A binder for this site on phosphoglycolate phosphatase from Betaproteobacteria faces a mixed chemical problem. Small nonpolar side chains lie among acidic and basic ones, so the binder must shield hydrophobic surface from water while leaving the neighbouring charges either paired or solvated. Every structure and effect on binding described here is computed, not measured.

Target sequence: MGFHVKAVMFDLDGTLVNTAPEIAYAANQMLSALNLPNKSPAQIARYIGEGVQMLVKRCVTNGTQVEPDEALLNDAQALFFEHYAQNVSTSQPYHGALETLNELKRTGFKLACVTNKPEKFTLPLLNATGLADFFELIVSGDTLPKKKPNPMQLHHICKKLGVLETESMLVGDSDTDVVAAHAAGCYIVTVPYGYNQGKAIDESMVDATIEHLPDLIHLLT

Starting minibinder: EREEERRRRRREELERKIRKAERLIEMFRRRMEEDPNDEFGRERIRELIEALMEFIEKIREMMRRMR

Modelled complex:
Amino acid sequence: MGFHVKAVMFDLDGTLVNTAPEIAYAANQMLSALNLPNKSPAQIARYIGEGVQMLVKRCVTNGTQVEPDEALLNDAQALFFEHYAQNVSTSQPYHGALETLNELKRTGFKLACVTNKPEKFTLPLLNATGLADFFELIVSGDTLPKKKPNPMQLHHICKKLGVLETESMLVGDSDTDVVAAHAAGCYIVTVPYGYNQGKAIDESMVDATIEHLPDLIHLLT
Amino acid sequence: EREEERRRRRREELERKIRKAERLIEMFRRRMEEDPNDEFGRERIRELIEALMEFIEKIREMMRRMR
């Protein structure tokens, strides 16, 4: 009938909130300040999901394996942080995000947010979008020593919420989410509209795929 | 008796988790070979495979202790 879970954990970028436009703008401001060529929003969106340090590295190396200058990376990260802080709160939730979280909370599910995004940007974004109050726990990319695809964040959430991993579901948009959930022993549901480096997620490796967040309600009831 | 049954079910569950992780690793390895010029994608795939291999090792250690 449905999945028998007590807790639902949500990825942020590409799952709840469409953050690529604001991230791409900040990355290009960083690149311009470094006298490096701008990149298309689509190129930059491919770098989302593994944290800011990796995003910045890929932007300044044009996605290659060339080892970047350490001083350049430090300057680039500082510039990205400066520019992204100015617009992170303007990103828009995907259709039905607020509605879905509201219905799940009303029904009695425990809700958490789990993201590789740094806390510095996660909290302002969740507050500005009105999503923060739905979550009993928010775990950012720098909250714990390890982030997705490592299962540490998911284990931490289950422990804090007092639920088993087998009673928990991760909703995400990337292979990083899929691997983290499998490694933790949680259910994994994915959306197709997010950021998976231009690749479709193999639906045979997830518990379900939903086209829109409100469809999640039907899986849980 | 009931303890033996619980141990058998748990071992079977852990084995299923290993098999699913192994299928993911195989899928990621094939993807890496299909696009050899995508340096960024190959690096990311190696990281995903490493996380899955660490998980499998952890499960195998747990199963060795279930005696």
């Amino acid at each position: 009938m449905g999945f028998h879970v007590k807790a639902v954990m949500f990825d942020l970028d590409g799952t709840l909130v469409n953050t690529a436009p604001e991230i791409a703008y900040a990355a290009n401001q960083m690149l311009s300040a470094l006298n490096l060529p701008n990149k298309s929003p689509a190129q930059i969106a491919r770098y989302i999901g593994e944290g800011v340090q990796m995003l910045v590295k890929r932007c300044v190396t044009n996605g290659t394996q060339v080892e970047p200058d350490e001083a350049l990376l430090n300057d680039a990260q500082a510039l990205f942080f400066e520019h992204y802080a100015q617009n992170v709160s303007t990103s828009q939730p995907y259709h039905g995000a607020l509605e879905t979280l509201n219905e799940l909370k009303r029904t009695g599910f425990k809700l958490a947010c789990v993201t590789n995004k740094p806390e510095k940007f996660t909290l302002p974004l969740l507050n500005a979008t009105g999503l923060a109050d739905f979550f009993e726990l928010i775990v950012s990319g720098d909250t714990l020593p390890k982030k997705k695809p490592n299962p540490m964040q998911l284990h931490h959430i289950c422990k804090k919420l007092g639920v088993l991993e087998t009673e928990s579901m991760l909703v995400g948009d990337s292979d990083t989410d899929v691997v983290a959930a499998h490694a933790a022993g949680c259910y994994i549901v994915t959306v197709p509209y997010g950021y998976n480096q231009g690749k479709a997620i193999d639906e045979s490796m997830v518990d379900a795929t939903i086209e829109h967040l409100p469809d999640l309600i039907h899986l849980l009831t | 008796e009931r303890e033996e049954e619980r141990r058998r079910r748990r071992r079977e569950e852990l084995e299923r988790k290993i098999r699913k992780a192994e299928r993911l690793i195989e899928m990621f390895r094939r993807r890496m070979e299909e696009d050899p010029n995508d340096e960024f994608g190959r690096e990311r795939i190696r990281e995903l495979i490493e996380a899955l291999m660490e998980f499998i090792e952890k499960i195998r250690e747990m199963m060795r202790r279930m005696r």

The 67-residue binder presents two helices. On the first, Leu24 lies against the target's His182 and Met205, and Phe28 against its Asp175 and Val179. On the second, Leu48, Ala51 and Leu52 together cover the target's Pro149 and Val179. Binder Arg31 and Arg44 pair with target Asp175 and Glu50, respectively. Each variant is made from the running best, initially this design, and compared with it.

## Variant 1: Lys17Leu/Glu47Pro

Binder Lys17, on the first helix, has no steady contact, while Glu47, on the second, sits near the like charge of target Glu50. Lys17Leu/Glu47Pro ranks about level with the start and is not kept. Leu17 finds no partner, and Pro47 only grazes target Pro149. Relief of charge repulsion may offset proline's usual cost in a helix.

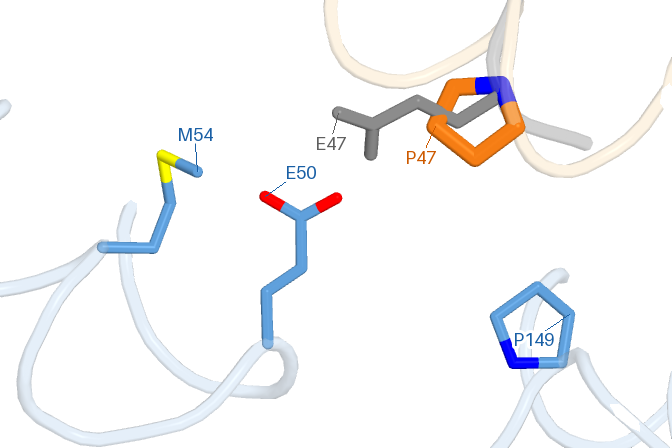
Glu47Pro, with the old side chain in gray, the new in orange, and target Glu50, Met54 and Pro149 in blue. These views use one predicted model apiece and draw its polar contacts as dashes; some don't hold up in repeat predictions, and the text doesn't count them.

## Variant 2: Asp35Ser/Phe40Met

Asp35Ser/Phe40Met replaces a loop aspartate paired with target Lys199 and a second-helix ring resting on target Arg46, Tyr47, Arg58 and Gln197. The variant is predicted to bind worse. Ser35 scarcely reaches Lys199, and Met40 keeps most of the ring's neighbours but trades Gln197 for target Gly63. Losing either the salt bridge or the flat aromatic face could be responsible.

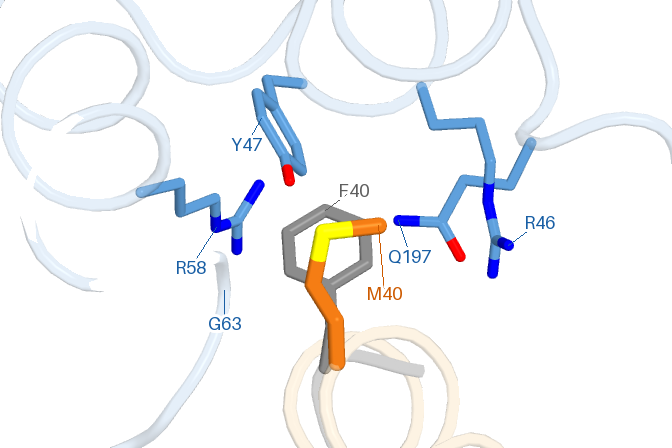
Phe40Met among target Arg46, Tyr47, Arg58, Gly63 and Gln197.

## Variant 3: Leu24Lys/Glu43Asp

Binder Leu24 contacts target His182 and Met205, whereas Glu43 merely brushes target Lys57 and Arg58. Leu24Lys/Glu43Asp scores far below the running best. Asp43 gains a salt bridge to Arg58 and a hydrogen bond to target Gln65, but Lys24 loses His182, and binder Met27 leaves target Asp202. A charge at this packing position probably costs more than the new polar contacts return.

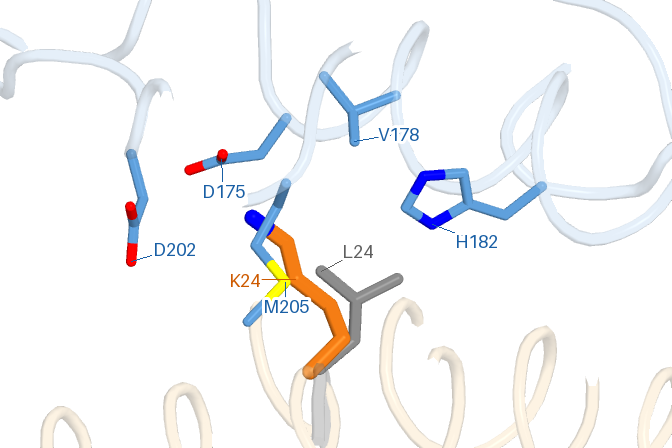
Leu24Lys beside target His182, Asp202 and Met205.

## Variant 4: Asp35Asn/Arg44His

Asp35Asn/Arg44His alters the binder's salt bridges to target Lys199 and Glu50; the arginine also touches target Gln197 and hydrogen-bonds to Thr176. Predicted binding is essentially unchanged, and the running best stands. Asn35 hardly contacts Lys199, while His44 hydrogen-bonds to Glu50 and Thr176. The loop bridge appears dispensable, and hydrogen bonding may suffice at position 44.

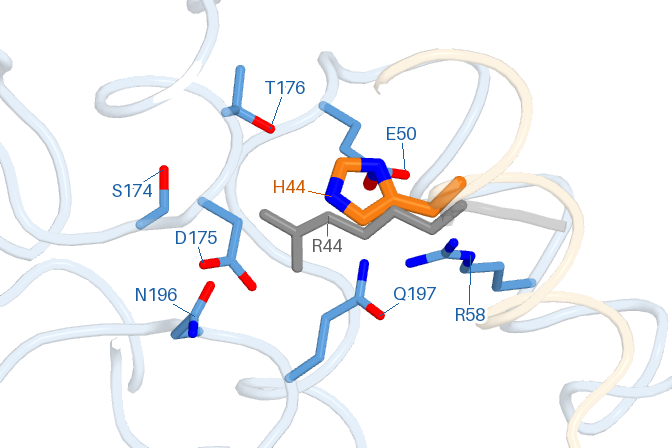
Arg44His with target Glu50, Thr176 and Gln197.

## Variant 5: Phe40Gln/Arg44Asn

Phe40Gln/Arg44Asn puts amides in place of the ring beside target Tyr47 and Arg58 and the arginine linking target Glu50 and Thr176. This is predicted to weaken binding. The pose shifts: Gln40 meets target Lys57, Arg58 and Thr61, Asn44 holds Glu50 but not Thr176, and binder Asp38 loses its bridge to target Arg46. The original side chains may help position this end of the binder.

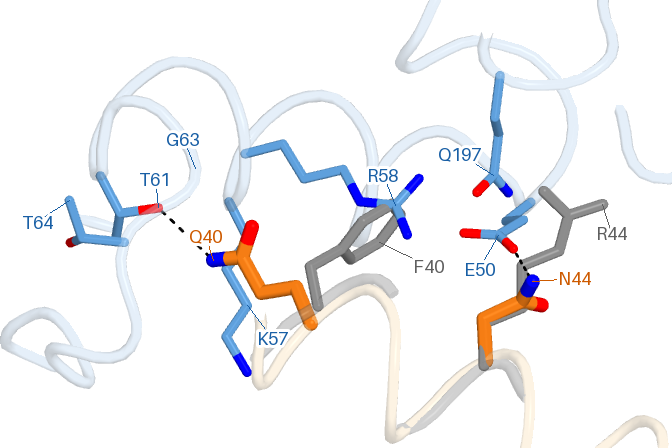
Phe40Gln/Arg44Asn near target Glu50, Lys57, Arg58 and Thr61, with the old binder laid onto the new pose.

## Variant 6: Asp38Gln/Glu39Met

In the binder's loop, Asp38 pairs with target Arg46, and the adjoining Glu39 hydrogen-bonds to the backbone of target Gln65. Asp38Gln/Glu39Met ranks worse. Gln38 has no steady partner, and Met39 only skims target Gly63 and Thr64. Added packing elsewhere, including binder Phe40 against target Met54, apparently cannot replace the lost polar interactions.

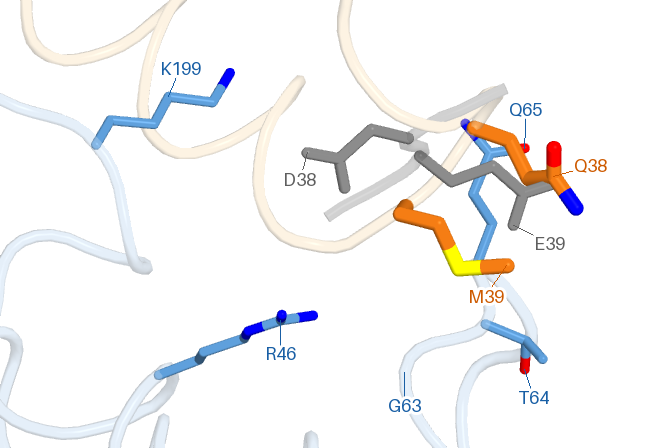
Asp38Gln/Glu39Met with target Arg46, Gly63, Thr64 and Gln65.

## Variant 7: Arg44Lys/Ala51Val

Arg44Lys/Ala51Val changes the second helix at the arginine facing target Glu50, Thr176 and Gln197 and at the alanine on target Pro149. The pair is predicted to strengthen binding and becomes the running best. Lys44 preserves the arginine's contacts, Val51 reaches target Val179 as well as Pro149, and binder Glu47 settles against Pro149. Fuller nonpolar packing is the likelier cause, although neither substitution is tested alone.

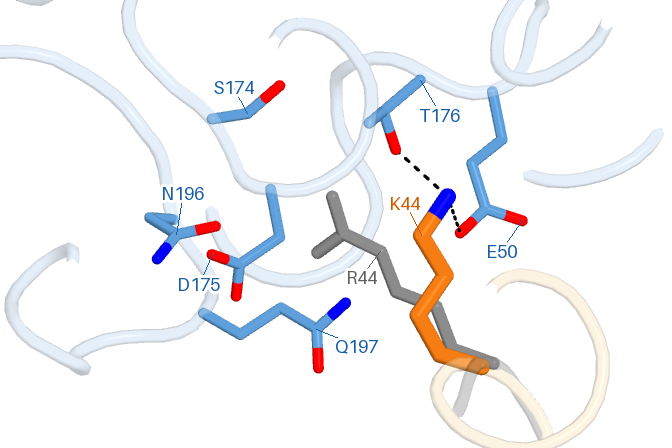
Arg44Lys facing target Glu50, Thr176 and Gln197.

## Variant 8: Phe28Ala/Val51Trp

Phe28Ala/Val51Trp removes the ring over target Asp175 and Val179 and enlarges the side chain over target Pro149 and Val179. It is predicted to impair binding severely. Ala28 loses contact, while Trp51 spreads onto target Asn150, Pro151 and Ala183. That wider coverage may fail to make up for the gap at position 28, or the indole may itself be too bulky.

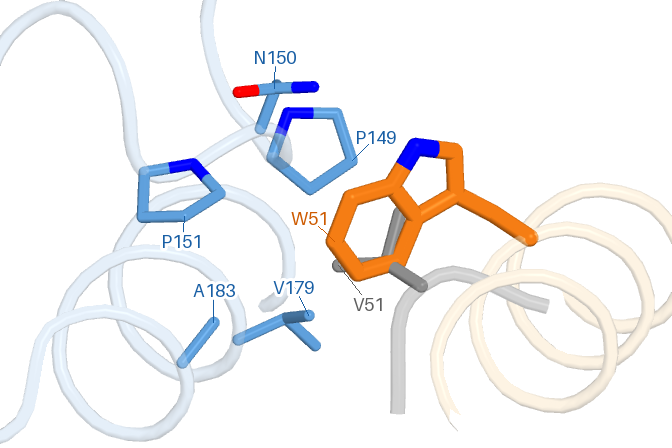
Val51Trp against target Pro149, Asn150, Pro151, Val179 and Ala183.

## Variant 9: Asp35Asn/Phe55Tyr

Binder Asp35 pairs with target Lys199, and Phe55, further along the second helix, rests on target Ala183. Asp35Asn/Phe55Tyr scores about the same as the running best and is not retained. Asn35 hydrogen-bonds to Lys199, and Tyr55 to the backbone of target His182. Such bonds may gain little because they replace bonds to water.

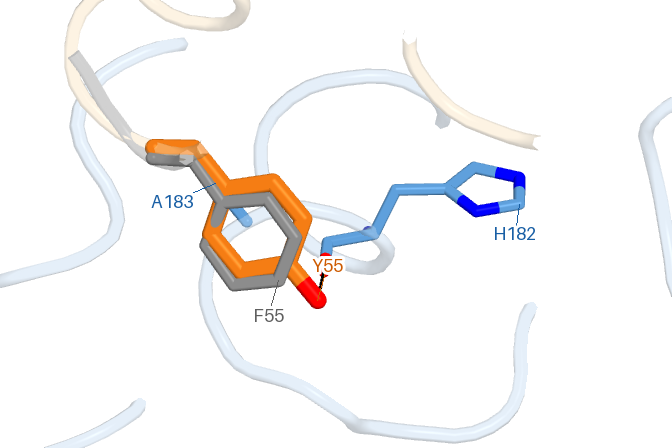
Phe55Tyr beside target His182 and Ala183.

## Variant 10: Met27Trp/Val51Ala

Met27Trp/Val51Ala enlarges a first-helix residue touching target Asp202 and trims the valine on target Pro149 and Val179. The result scores below the running best. Trp27 hydrogen-bonds to Asp202 and reaches target Met205, but Ala51 loses Val179 and binder Glu47 leaves Pro149. This supports a contribution from valine, though a penalty from tryptophan cannot be excluded.

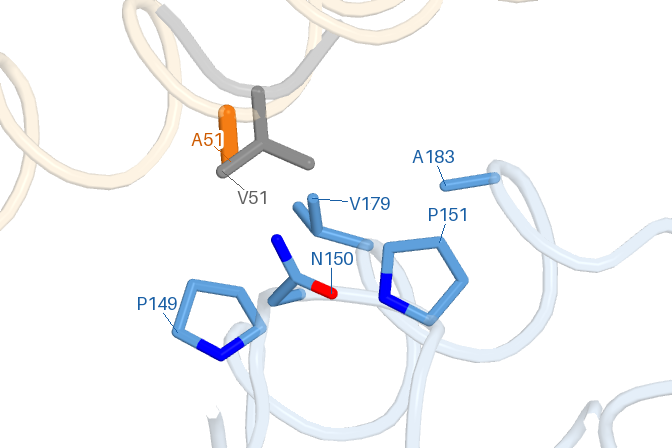
Val51Ala with target Pro149 and Val179.

## Variant 11: Lys44Arg/Glu47Gln

Binder Lys44 bridges to target Glu50, while Glu47 lies near that same carboxylate and against target Pro149. Lys44Arg/Glu47Gln leaves predicted binding much as it was, so the running best is kept. Arg44 retains the bridge and adds a hydrogen bond to target Gln197; Gln47 only grazes Glu50. Lysine and arginine seem interchangeable here, which again points to Val51 for the earlier gain.

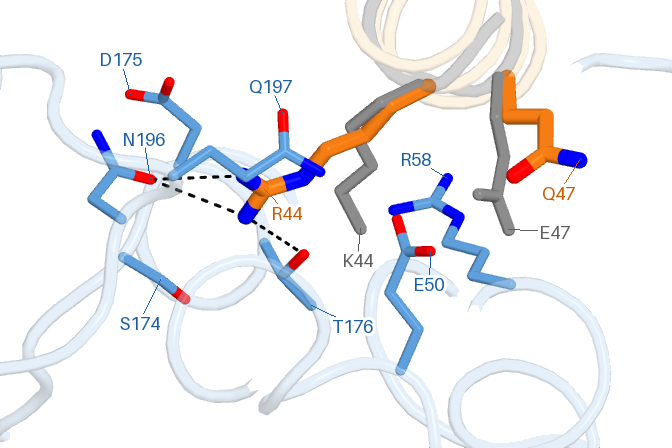
Lys44Arg/Glu47Gln near target Glu50, Thr176 and Gln197.

## Variant 12: Arg31Phe/Val51Phe

Arg31Phe/Val51Phe places rings where the binder pairs with target Asp175 and covers target Pro149 and Val179. The variant ranks far worse. Phe31 loses the salt bridge and scarcely meets target Lys199, Phe51 spreads as tryptophan did, and binder Lys20 leaves target His182. Depriving Asp175 of its partner and crowding position 51 are both plausible causes.

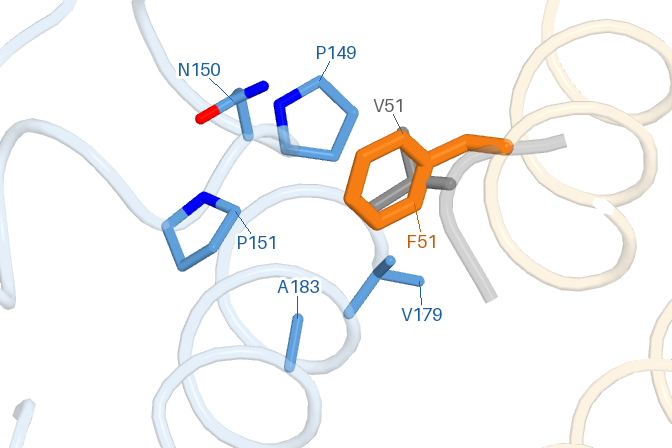
Val51Phe against target Pro149, Asn150, Pro151, Val179 and Ala183.

## Variant 13: Glu47Trp/Leu48Val

Binder Glu47 and Leu48 both touch target Pro149, and the leucine extends to target Asp175 and Val179. Glu47Trp/Leu48Val is predicted to bind much worse. Trp47 makes no steady contact, and Val48 falls short of Asp175. Since position 47 tolerates other changes, the shortened leucine is the stronger suspect, though tryptophan may carry its own cost.

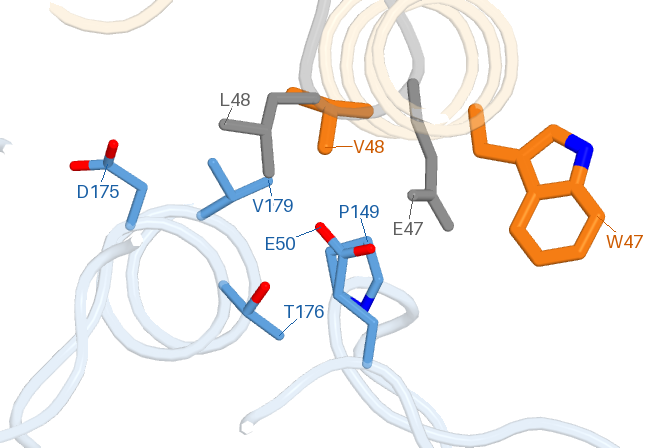
Glu47Trp/Leu48Val with target Glu50, Pro149, Asp175 and Val179.

## Variant 14: Lys20Val/Phe28Asp

On the first helix, Lys20 leans on target His182, and Phe28 on target Asp175 and Val179. Lys20Val/Phe28Asp is predicted to weaken binding greatly. Val20 still touches His182, whereas Asp28 has no steady contact. The loss probably stems from removing the ring, perhaps compounded by bringing a negative charge toward Asp175.

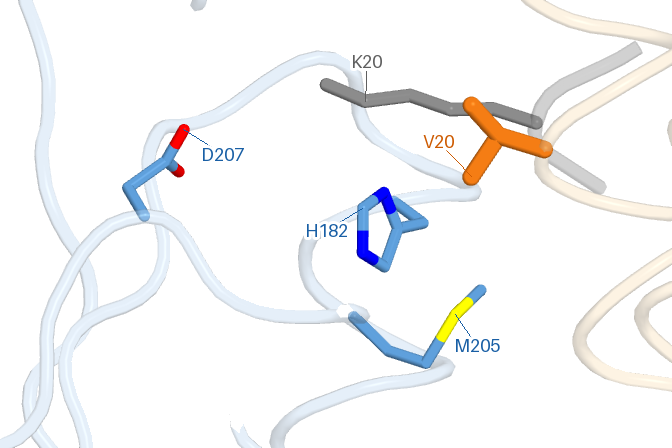
Lys20Val beside target His182, Met205 and Asp207.

## Variant 15: Phe28Arg/Leu48Lys

Phe28Arg/Leu48Lys introduces positive charges at the hydrophobic positions covering target Asp175 and Val179. It scores far below the running best. Both new side chains form salt bridges with Asp175, and Lys48 also pairs with target Glu50. These ion pairs probably cannot repay the cost of stripping water from the charges and giving up nonpolar packing.

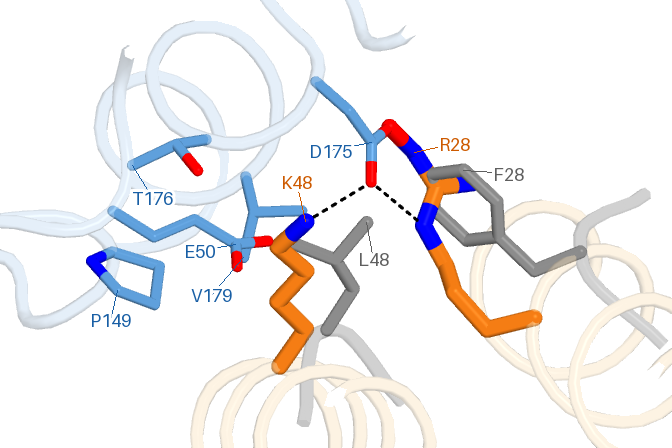
Phe28Arg/Leu48Lys among target Glu50, Pro149, Asp175 and Val179.

## Variant 16: Lys17Gln/Phe55Ala

Binder Lys17 has no steady partner, and Phe55 rests on target Ala183. Lys17Gln/Phe55Ala is predicted to improve binding and becomes the running best. Gln17 hydrogen-bonds to the backbone of target His182 and Ala183 and touches Gly185, while Ala55 keeps the Ala183 contact. Binder Leu24 and Met27 gain target Val179 and Met205, respectively. The amide may secure the end of the target helix, and the smaller alanine may allow closer seating, but their contributions are not separated.

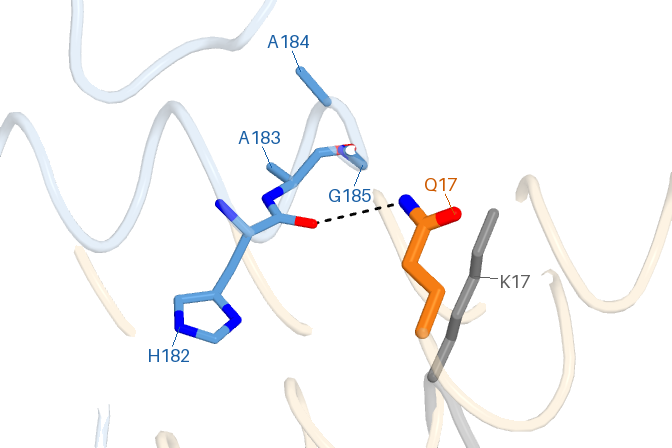
Lys17Gln with target His182, Ala183, Ala184 and Gly185.

## What the predictions favor

The best design overall carries Lys17Gln/Arg44Lys/Ala51Val/Phe55Ala. It ranks far better than the start, and its interface is predicted with confidence.

Final sequence: EREEERRRRRREELERQIRKAERLIEMFRRRMEEDPNDEFGREKIRELIEVLMEAIEKIREMMRRMR

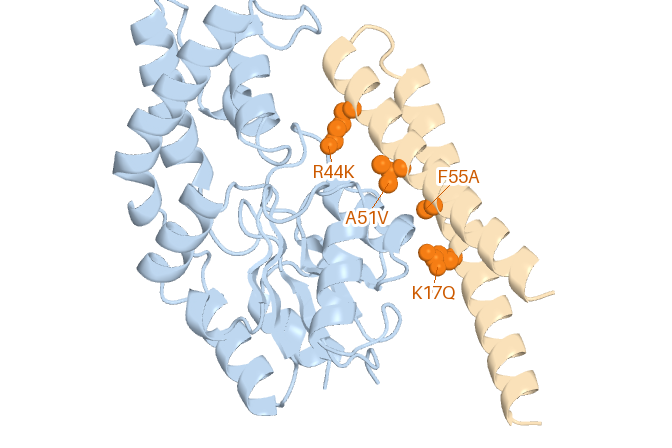
The final complex, with the target in pale blue, the binder in pale orange, and side chains that differ from the start as orange spheres.

Because the substitutions come in pairs, preferences at single positions remain inferences. The predictions favor a hydrophobic centre of binder Leu24, Phe28, Leu48 and Val51, with the unvaried Leu52, gathered around target Val179 and extending to Pro149 and Met205. Valine appears to be the best size tried at position 51: alanine covers less, and aromatic rings occur only in variants that rank far worse.

Around this centre, they favor binder Arg31 paired with target Asp175, Asp38 and Glu39 facing target Arg46 and Gln65, and an aromatic Phe40 against target Tyr47 and Arg58. Binder position 44 suits a hydrogen-bond donor that reaches both target Glu50 and Thr176, as lysine, arginine and histidine do. Near target Ala183, the preferred combination is glutamine at binder position 17 with alanine at 55, while positions 35 and 47 allow some variation.

The changes to avoid are charges at binder positions 24, 28 and 48, shorter side chains at 28 and 48, and bulky rings at 51. Variants with these changes are predicted to bind much worse, even when they gain salt bridges or touch more of the target.